The binder covers a mostly loop-built surface of gamma-glutamylcyclotransferase from Cerasicoccus, where aromatic and aliphatic side chains lie beside a stretch rich in acidic residues. Every structure and outcome here is computed, and none is measured.

Target sequence: MLLHAMSSKSQPRVFVYGTLKPGGYYWHRFCEGRVSNILKAKVKGSLFALPLGYPALVTGDGWVQGYLLTLYDEAVLAGFDMLEDYDPDRCSSENEYERVEVSVYFEDGQAAGSAWAYVMELDRVNQQQGVIIANGDWDVDDPDTLPSLC

Starting design, a helical minibinder of 65 residues: MTEWQRKQEARYTLKLMRRIIKAKGLGGDYKKVADAIDERVINDPLTEEQFEDFMKAAKAWLSEN

Computed backbone of the complex, before any changes:
Amino acid sequence: MLLHAMSSKSQPRVFVYGTLKPGGYYWHRFCEGRVSNILKAKVKGSLFALPLGYPALVTGDGWVQGYLLTLYDEAVLAGFDMLEDYDPDRCSSENEYERVEVSVYFEDGQAAGSAWAYVMELDRVNQQQGVIIANGDWDVDDPDTLPSLC
Amino acid sequence: MTEWQRKQEARYTLKLMRRIIKAKGLGGDYKKVADAIDERVINDPLTEEQFEDFMKAAKAWLSEN
């Protein structure tokens, strides 16, 4: 019984790059007190600012800056899914983001293993008229980088 | 509350409502209404008064469903 319970613990890892980052608008609601580790990290891809006021990660070449979070359990991940409008039981065309596994790297470029990330297809970014964020780093607090402060 | 914050909260609230609409099979009329509100929030940011009115109505609906 005890050995059984000890062997079933799961702590999902998620790379975040937008409103769920430390200091981001949704950090305290979805992450604070619910993560066991926070590391600066990056993933391969391009980052776009959406007119909706938050960013989208498109996998591919380039670098996107963010954080690798270790979540306490799958319930925390389910909260992220709700916010990002991802449902594994729904047609992908009906999800705002898709949750996929990505390779994560430390800032120095060493591999940090895989983690979940919420991504958007390039054609959907283009349909929303997303604008490339050239340095791959979406700033949650800087008015010059937050599209909602016009 | 900033205009940006009102947009984010309204869209999050609509996501919760859409999940309930689907889960309870409430049908196309509810979906059409939710889609119309979402498009409005995206394209024409709510004033503080409009946001308060929306949130009051949405919270009442969510508590009943």
């Amino acid at each position: 019984m005890l050995l059984h319970a000890m062997s079933s613990k799961s702590q999902p890892r998620v790379f975040v790059y937008g409103t769920l980052k430390p200091g981001g608008y949704y950090w305290h609601r979805f992450c604070e007190g619910r993560v066991s580790n926070i590391l600066k990290a990056k993933v391969k891809g391009s980052l776009f600012a959406l007119p909706l006021g938050y960013p989208a990660l498109v996998t591919g070449d380039g670098w996107v800056q963010g954080y690798l979070l270790t979540l306490y359990d799958e319930a925390v991940l389910a909260g992220f899914d709700m916010l990002e409008d991802y449902d594994p039981d729904r047609c992908s065309s009906e999800n705002e983001y898709e949750r996929v596994e990505v390779s994560v790297y430390f800032e120095d470029g060493q591999a940090a293993g895989s983690a979940w990330a919420y991504v958007m297809e390039l054609d959907r970014v283009n349909q929303q008229q997303g604008v490339i964020i050239a340095n791959g780093d979406w700033d949650v607090d800087d008015p010059d980088t937050l599209p909602s402060l016009c | 509350m900033t205009e940006w914050q009102r947009k984010q909260e309204a869209r999050y609230t609509l996501k919760l409502m859409r999940r309930i609409i689907k889960a309870k099979g409430l049908g196309g009329d509810y979906k059409k209404v939710a889609d119309a509100i979402d498009e409005r929030v995206i394209n024409d940011p709510l004033t503080e008064e409009q946001f308060e009115d929306f949130m009051k109505a949405a919270k009442a609906w969510l508590s009943e469903n």

Each variant is made from the working design, meaning the best so far. Swaps always refer to binder residues.

## Variant 1

Q5->K, Y12->E and R19->L alter the first helix. Q5 rests on target Y25 and Y12 on target F30 and L83, while R19 meets target M82 and the Y86 backbone. This variant is predicted to bind far less tightly than the starting design, which stays. No reliable pose emerges, possibly because a carboxylate replaces a ring on a nonpolar patch.

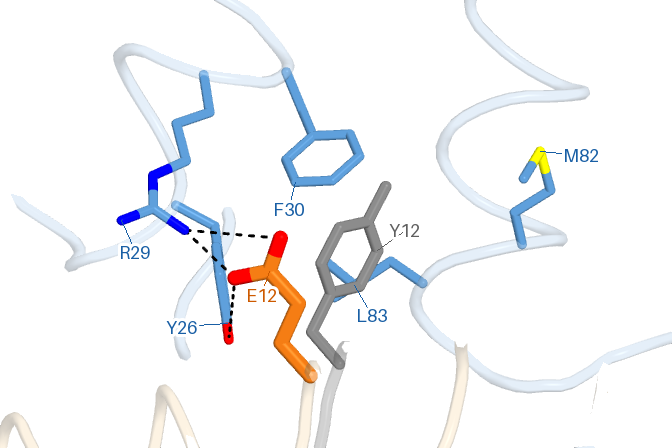
Y12->E, with the old side chain gray, the new one orange, and target residues including F30, M82 and L83 blue. These views use one predicted model apiece and draw its polar contacts as dashes; the description keeps to bonds found in a majority of the models.

## Variant 2

E9->D shortens an acid that engages target Y25 and R29, while R19->H and K22->F replace two positive residues near target R90. With these swaps, the binder's predicted hold tightens greatly, and this becomes the working design.

D9 keeps the same partners. H19 lies against target M82 and hydrogen-bonds to D87, and F22 settles on target D89 and R90. Elsewhere, binder W4 gains a hydrogen bond to the target L52 backbone, Y12 reaches target M82, and K31 pairs with target E94. Relief of repulsion from R90 is a plausible cause, though no swap is tested alone.

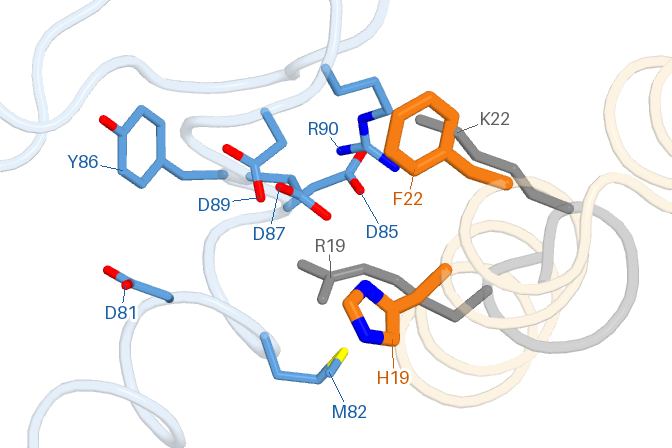
R19->H and K22->F beside target M82, D87, D89 and R90.

## Variant 3

D9->T, L16->V and F22->M change residues touching target Y25 and R29, M82, and D89 and R90, respectively. This form is expected to grip far less tightly and is dropped. Its placement is uncertain, but threonine cannot keep the R29 salt bridge, and two beta-branched residues may weaken the helix.

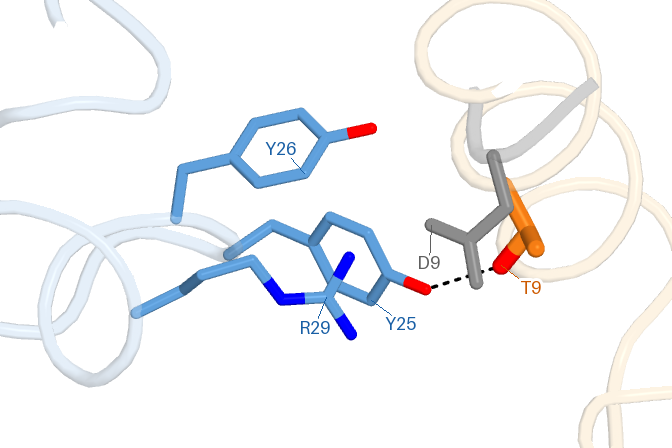
D9->T with target Y25, Y26 and R29.

## Variant 4

The swaps are Q8->R, Y12->D and K15->H. Q8 hydrogen-bonds to target Y26 and the L52 backbone, Y12 covers target F30, M82 and L83, and K15 pairs with target E96. When they are applied, binding should weaken sharply. The model settles on no clear arrangement, perhaps because new charges suit the aromatic and nonpolar surfaces poorly.

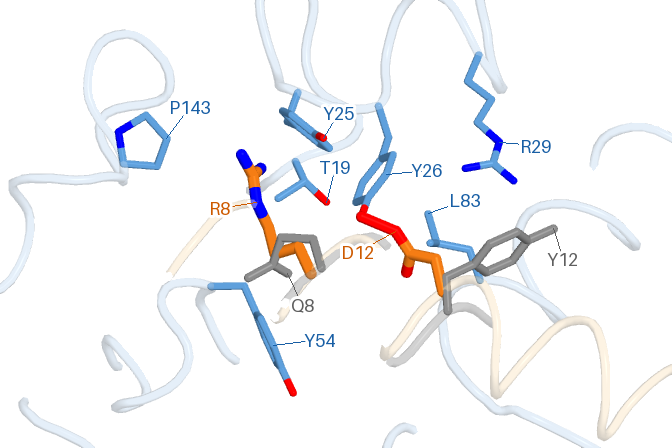
Q8->R and Y12->D among target Y25, Y26, Y54 and L83.

## Variant 5

Q8->N, Y12->D and L16->V shorten side chains that meet the target's tyrosines and its F30, M82 and L83 patch. The variant is predicted to bind much less tightly than the working design. Its contacts are unresolved, though shorter residues would probably leave the patch poorly covered.

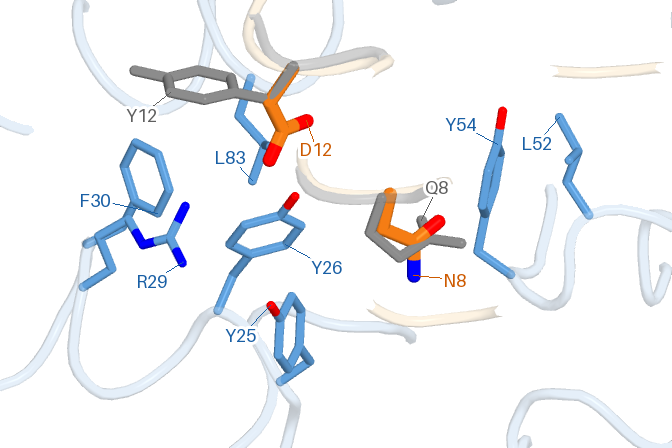
Q8->N and Y12->D laid onto the earlier pose, near target Y26, F30, L52 and L83.

## Variant 6

Q5->N and Q8->N trim two glutamines lying on target Y25. K15->V replaces a lysine that engages target D85, E96 and the L83 backbone. The modelled hold loosens greatly, leaving no dependable pose. Asparagine may keep the amide but lack the reach, and valine offers no charge to E96.

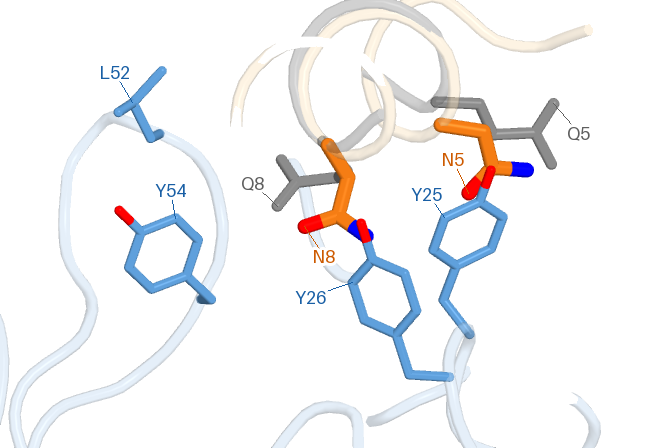
Q8->N and Q5->N laid onto the earlier pose, with target Y25, Y26, L52 and Y54.

## Variant 7

D9->Y replaces the partner of target R29, while Y12->E and L16->M alter two neighbours of target M82. This form is predicted to grip far more weakly. No trustworthy contacts result, but the loss of both a salt bridge and aromatic cover on the nonpolar patch could explain it.

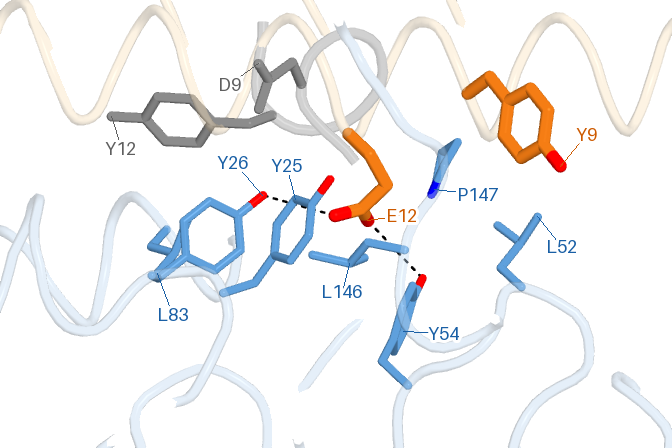
Y12->E and D9->Y with target Y25, Y26, L52 and L83.

## Variant 8

R11->K comes with F22->L and K31->S. R11 lies on target L52, hydrogen-bonds to Y54 and pairs with E96; F22 meets target D89 and R90, and K31 pairs with target E94. Contact with the target should weaken greatly, and the binder's position becomes uncertain. Lysine may not reproduce arginine's reach and hydrogen bonding, although the other swaps could matter as much.

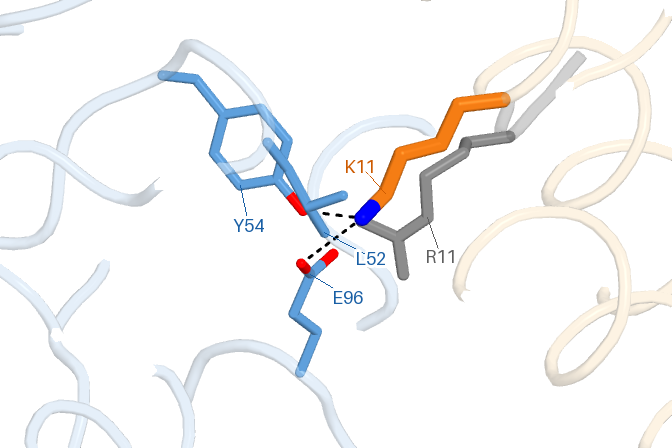
R11->K beside target L52, Y54 and E96.

## Variant 9

R11->F and I42->V change two residues resting on target L52, and F22->K restores the lysine near target R90. Predicted binding is far weaker than for the working design, with no convincing pose. Losing R11's polar bonds and reviving the repulsion from R90 are both plausible costs.

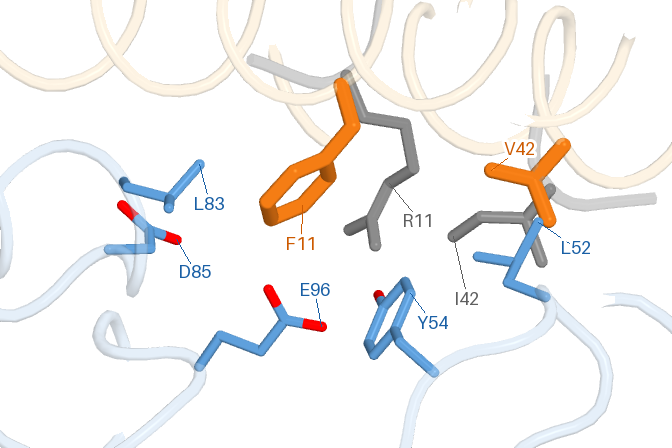
R11->F and I42->V laid onto the earlier pose, near target L52, Y54 and E96.

## Variant 10

R11->E reverses the charge facing target E96, L16->A shrinks a contact with target M82, and F22->Y adds a hydroxyl by target D89 and R90. The computed hold loosens sharply. The geometry is unsettled, but repulsion between binder E11 and target E96 may contribute.

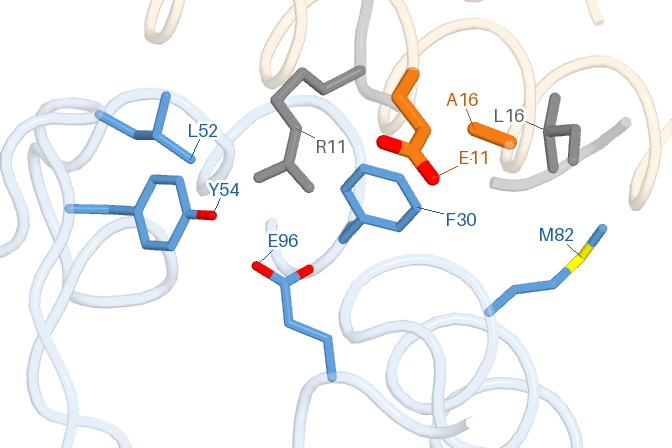
R11->E and L16->A with target L52, Y54, M82 and E96.

## Variant 11

R18->F, H19->F and I42->L replace residues that meet target D85, M82 and D87, and L52, respectively. This form is expected to grip much less tightly, and it cannot be placed reliably. Phenylalanines supply neither the D85 salt bridge nor the D87 hydrogen bond, so they may suit this acidic stretch poorly.

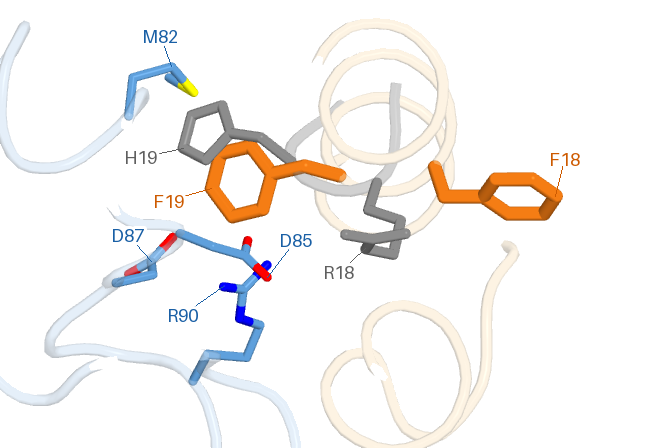
H19->F and R18->F laid onto the earlier pose, beside target M82, D85, D87 and R90.

## Variant 12

K15->Q, R18->D and K31->A change the salt-bridge partners of target E96, D85 and E94, respectively. When they are applied, binding should weaken greatly. New contacts are unclear, but removing positive charges and adding an acid probably spoils the match to this negative surface.

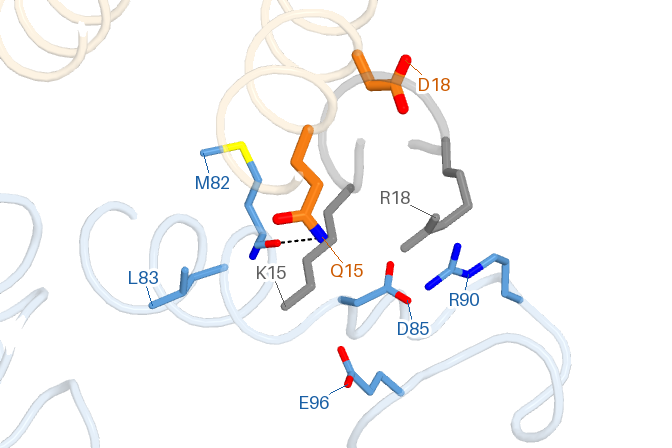
K15->Q and R18->D with target L83, D85 and E96.

## Variant 13

Q8->F replaces the glutamine among target Y25, Y26 and Y54, while R11->E and R18->Q replace the arginines paired with target E96 and D85. The variant is predicted to bind far less tightly and finds no well-defined pose. Crowding among the tyrosines and lost charge pairing could both contribute.

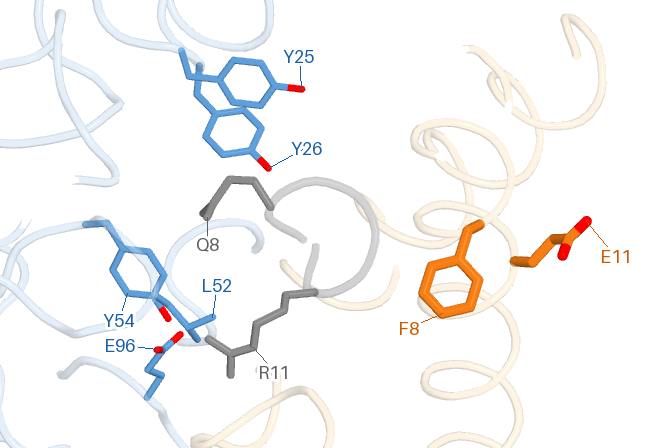
Q8->F and R11->E laid onto the earlier pose, among target Y25, Y26, Y54 and E96.

## Variant 14

Q5->M alters a contact with target Y25, Y12->Q replaces the ring on the nonpolar patch, and V41->R changes a residue that only grazes target L52. The predicted hold loosens greatly, and the docking is uncertain. Even a neutral polar residue may be a poor substitute for Y12, though the accompanying swaps cloud that reading.

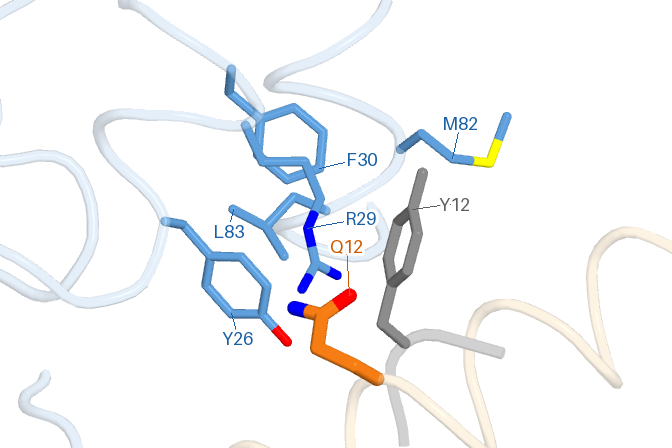
Y12->Q near target F30, M82 and L83.

## Variant 15

R11->S and K15->M replace both partners of target E96, and L16->F enlarges the residue on target M82. This form is modelled to grip far less tightly. No clear pose supports an explanation, but leaving E96 unpaired is a likely cost.

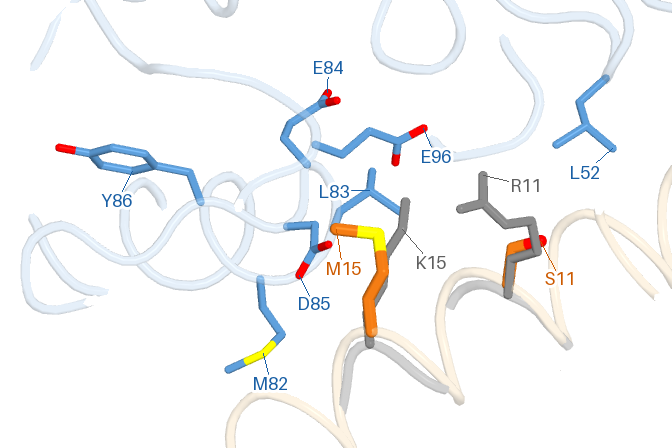
K15->M and R11->S laid onto the earlier pose, with target L52, L83, D85 and E96.

## Variant 16

L16->R changes the residue on target M82. A34->V and K59->E fall in the second and third helices, without steady target contact. With these swaps, binding should strengthen, and the variant becomes the working design.

R16 still lies against M82, V34 and E59 make no lasting target contact, and binder D9 gains a hydrogen bond to target Y26. Arginine's long aliphatic stem may stand in for leucine. The contacts do not clearly explain the gain, and no single swap can take the credit.

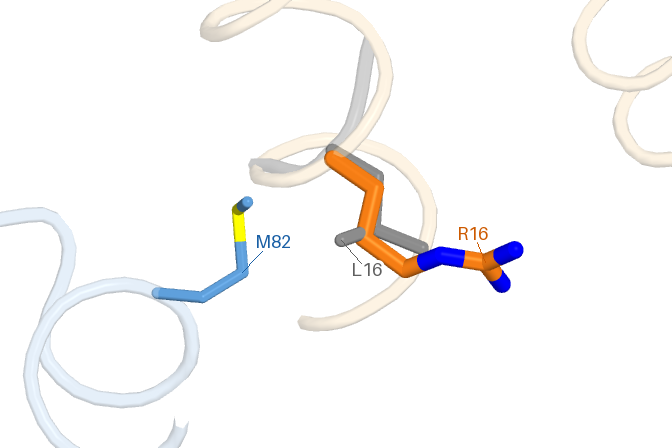
L16->R against target M82.

## Variant 17

D9->A, K15->W and R18->Y replace residues that form salt bridges with target R29, E96 and D85, respectively. This variant is predicted to bind far less tightly than the working design and is dropped. The binder adopts a different pose, with A9 on target L52, W15 on target Y25, and Y18 lacking a steady partner. The shift suggests that the charge pairs help to position the helix.

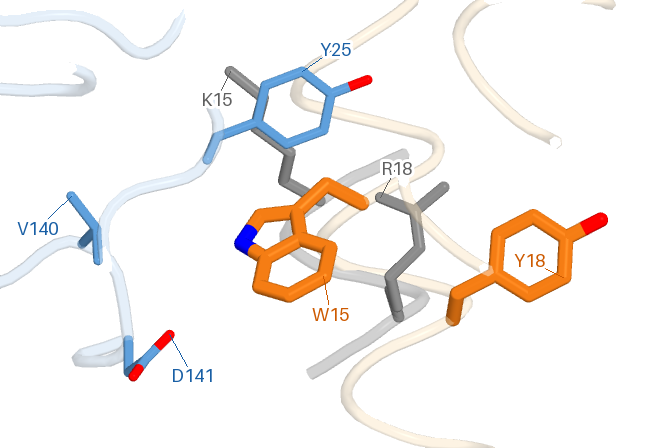
K15->W and R18->Y with the old binder laid onto the new pose, showing target Y25, V140 and D141.

## What the target wants

The best design overall is variant 16, which carries E9->D, R19->H and K22->F along with L16->R, A34->V and K59->E. It is predicted to bind far more tightly than the start, through a confidently modelled interface.

Final sequence: MTEWQRKQDARYTLKRMRHIIFAKGLGGDYKKVVDAIDERVINDPLTEEQFEDFMKAAEAWLSEN

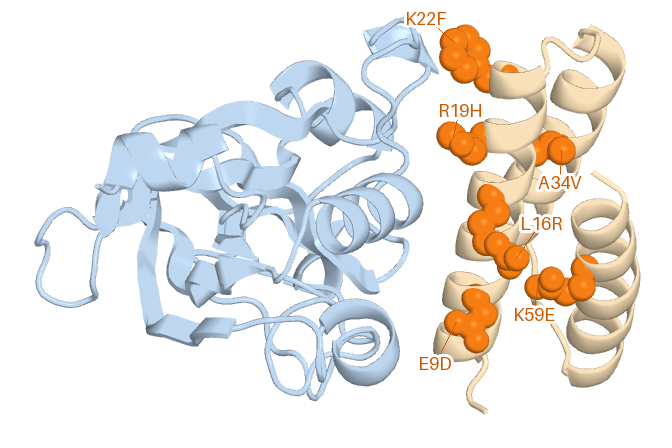
The final complex, with the target pale blue, the binder pale orange, and side chains that differ from the start as orange spheres.

The predictions favor an interface carried by the first helix, although grouped swaps make each positional preference an inference. At one end, binder W4, never varied, lays a large ring against target T19, Y25, G53, P143 and D144. Glutamines at binder positions 5 and 8 rest on target Y25, with Q8 reaching the L52 backbone, and an acid at 9 pairs with target R29. An aromatic at 12 covers target F30, M82 and L83, while position 16 accommodates leucine or arginine beside M82.

Along the acidic stretch, the predictions favor long positive side chains: binder R11 and K15 for target E96, R18 for target D85, and the second helix's K31 for target E94. Near target R90 they favor histidine at binder position 19 and phenylalanine at 22. They argue against positive charge at those two positions, acidic or amide residues at 12, shortening or enlarging Q8, and giving up salt bridges for hydrophobic bulk.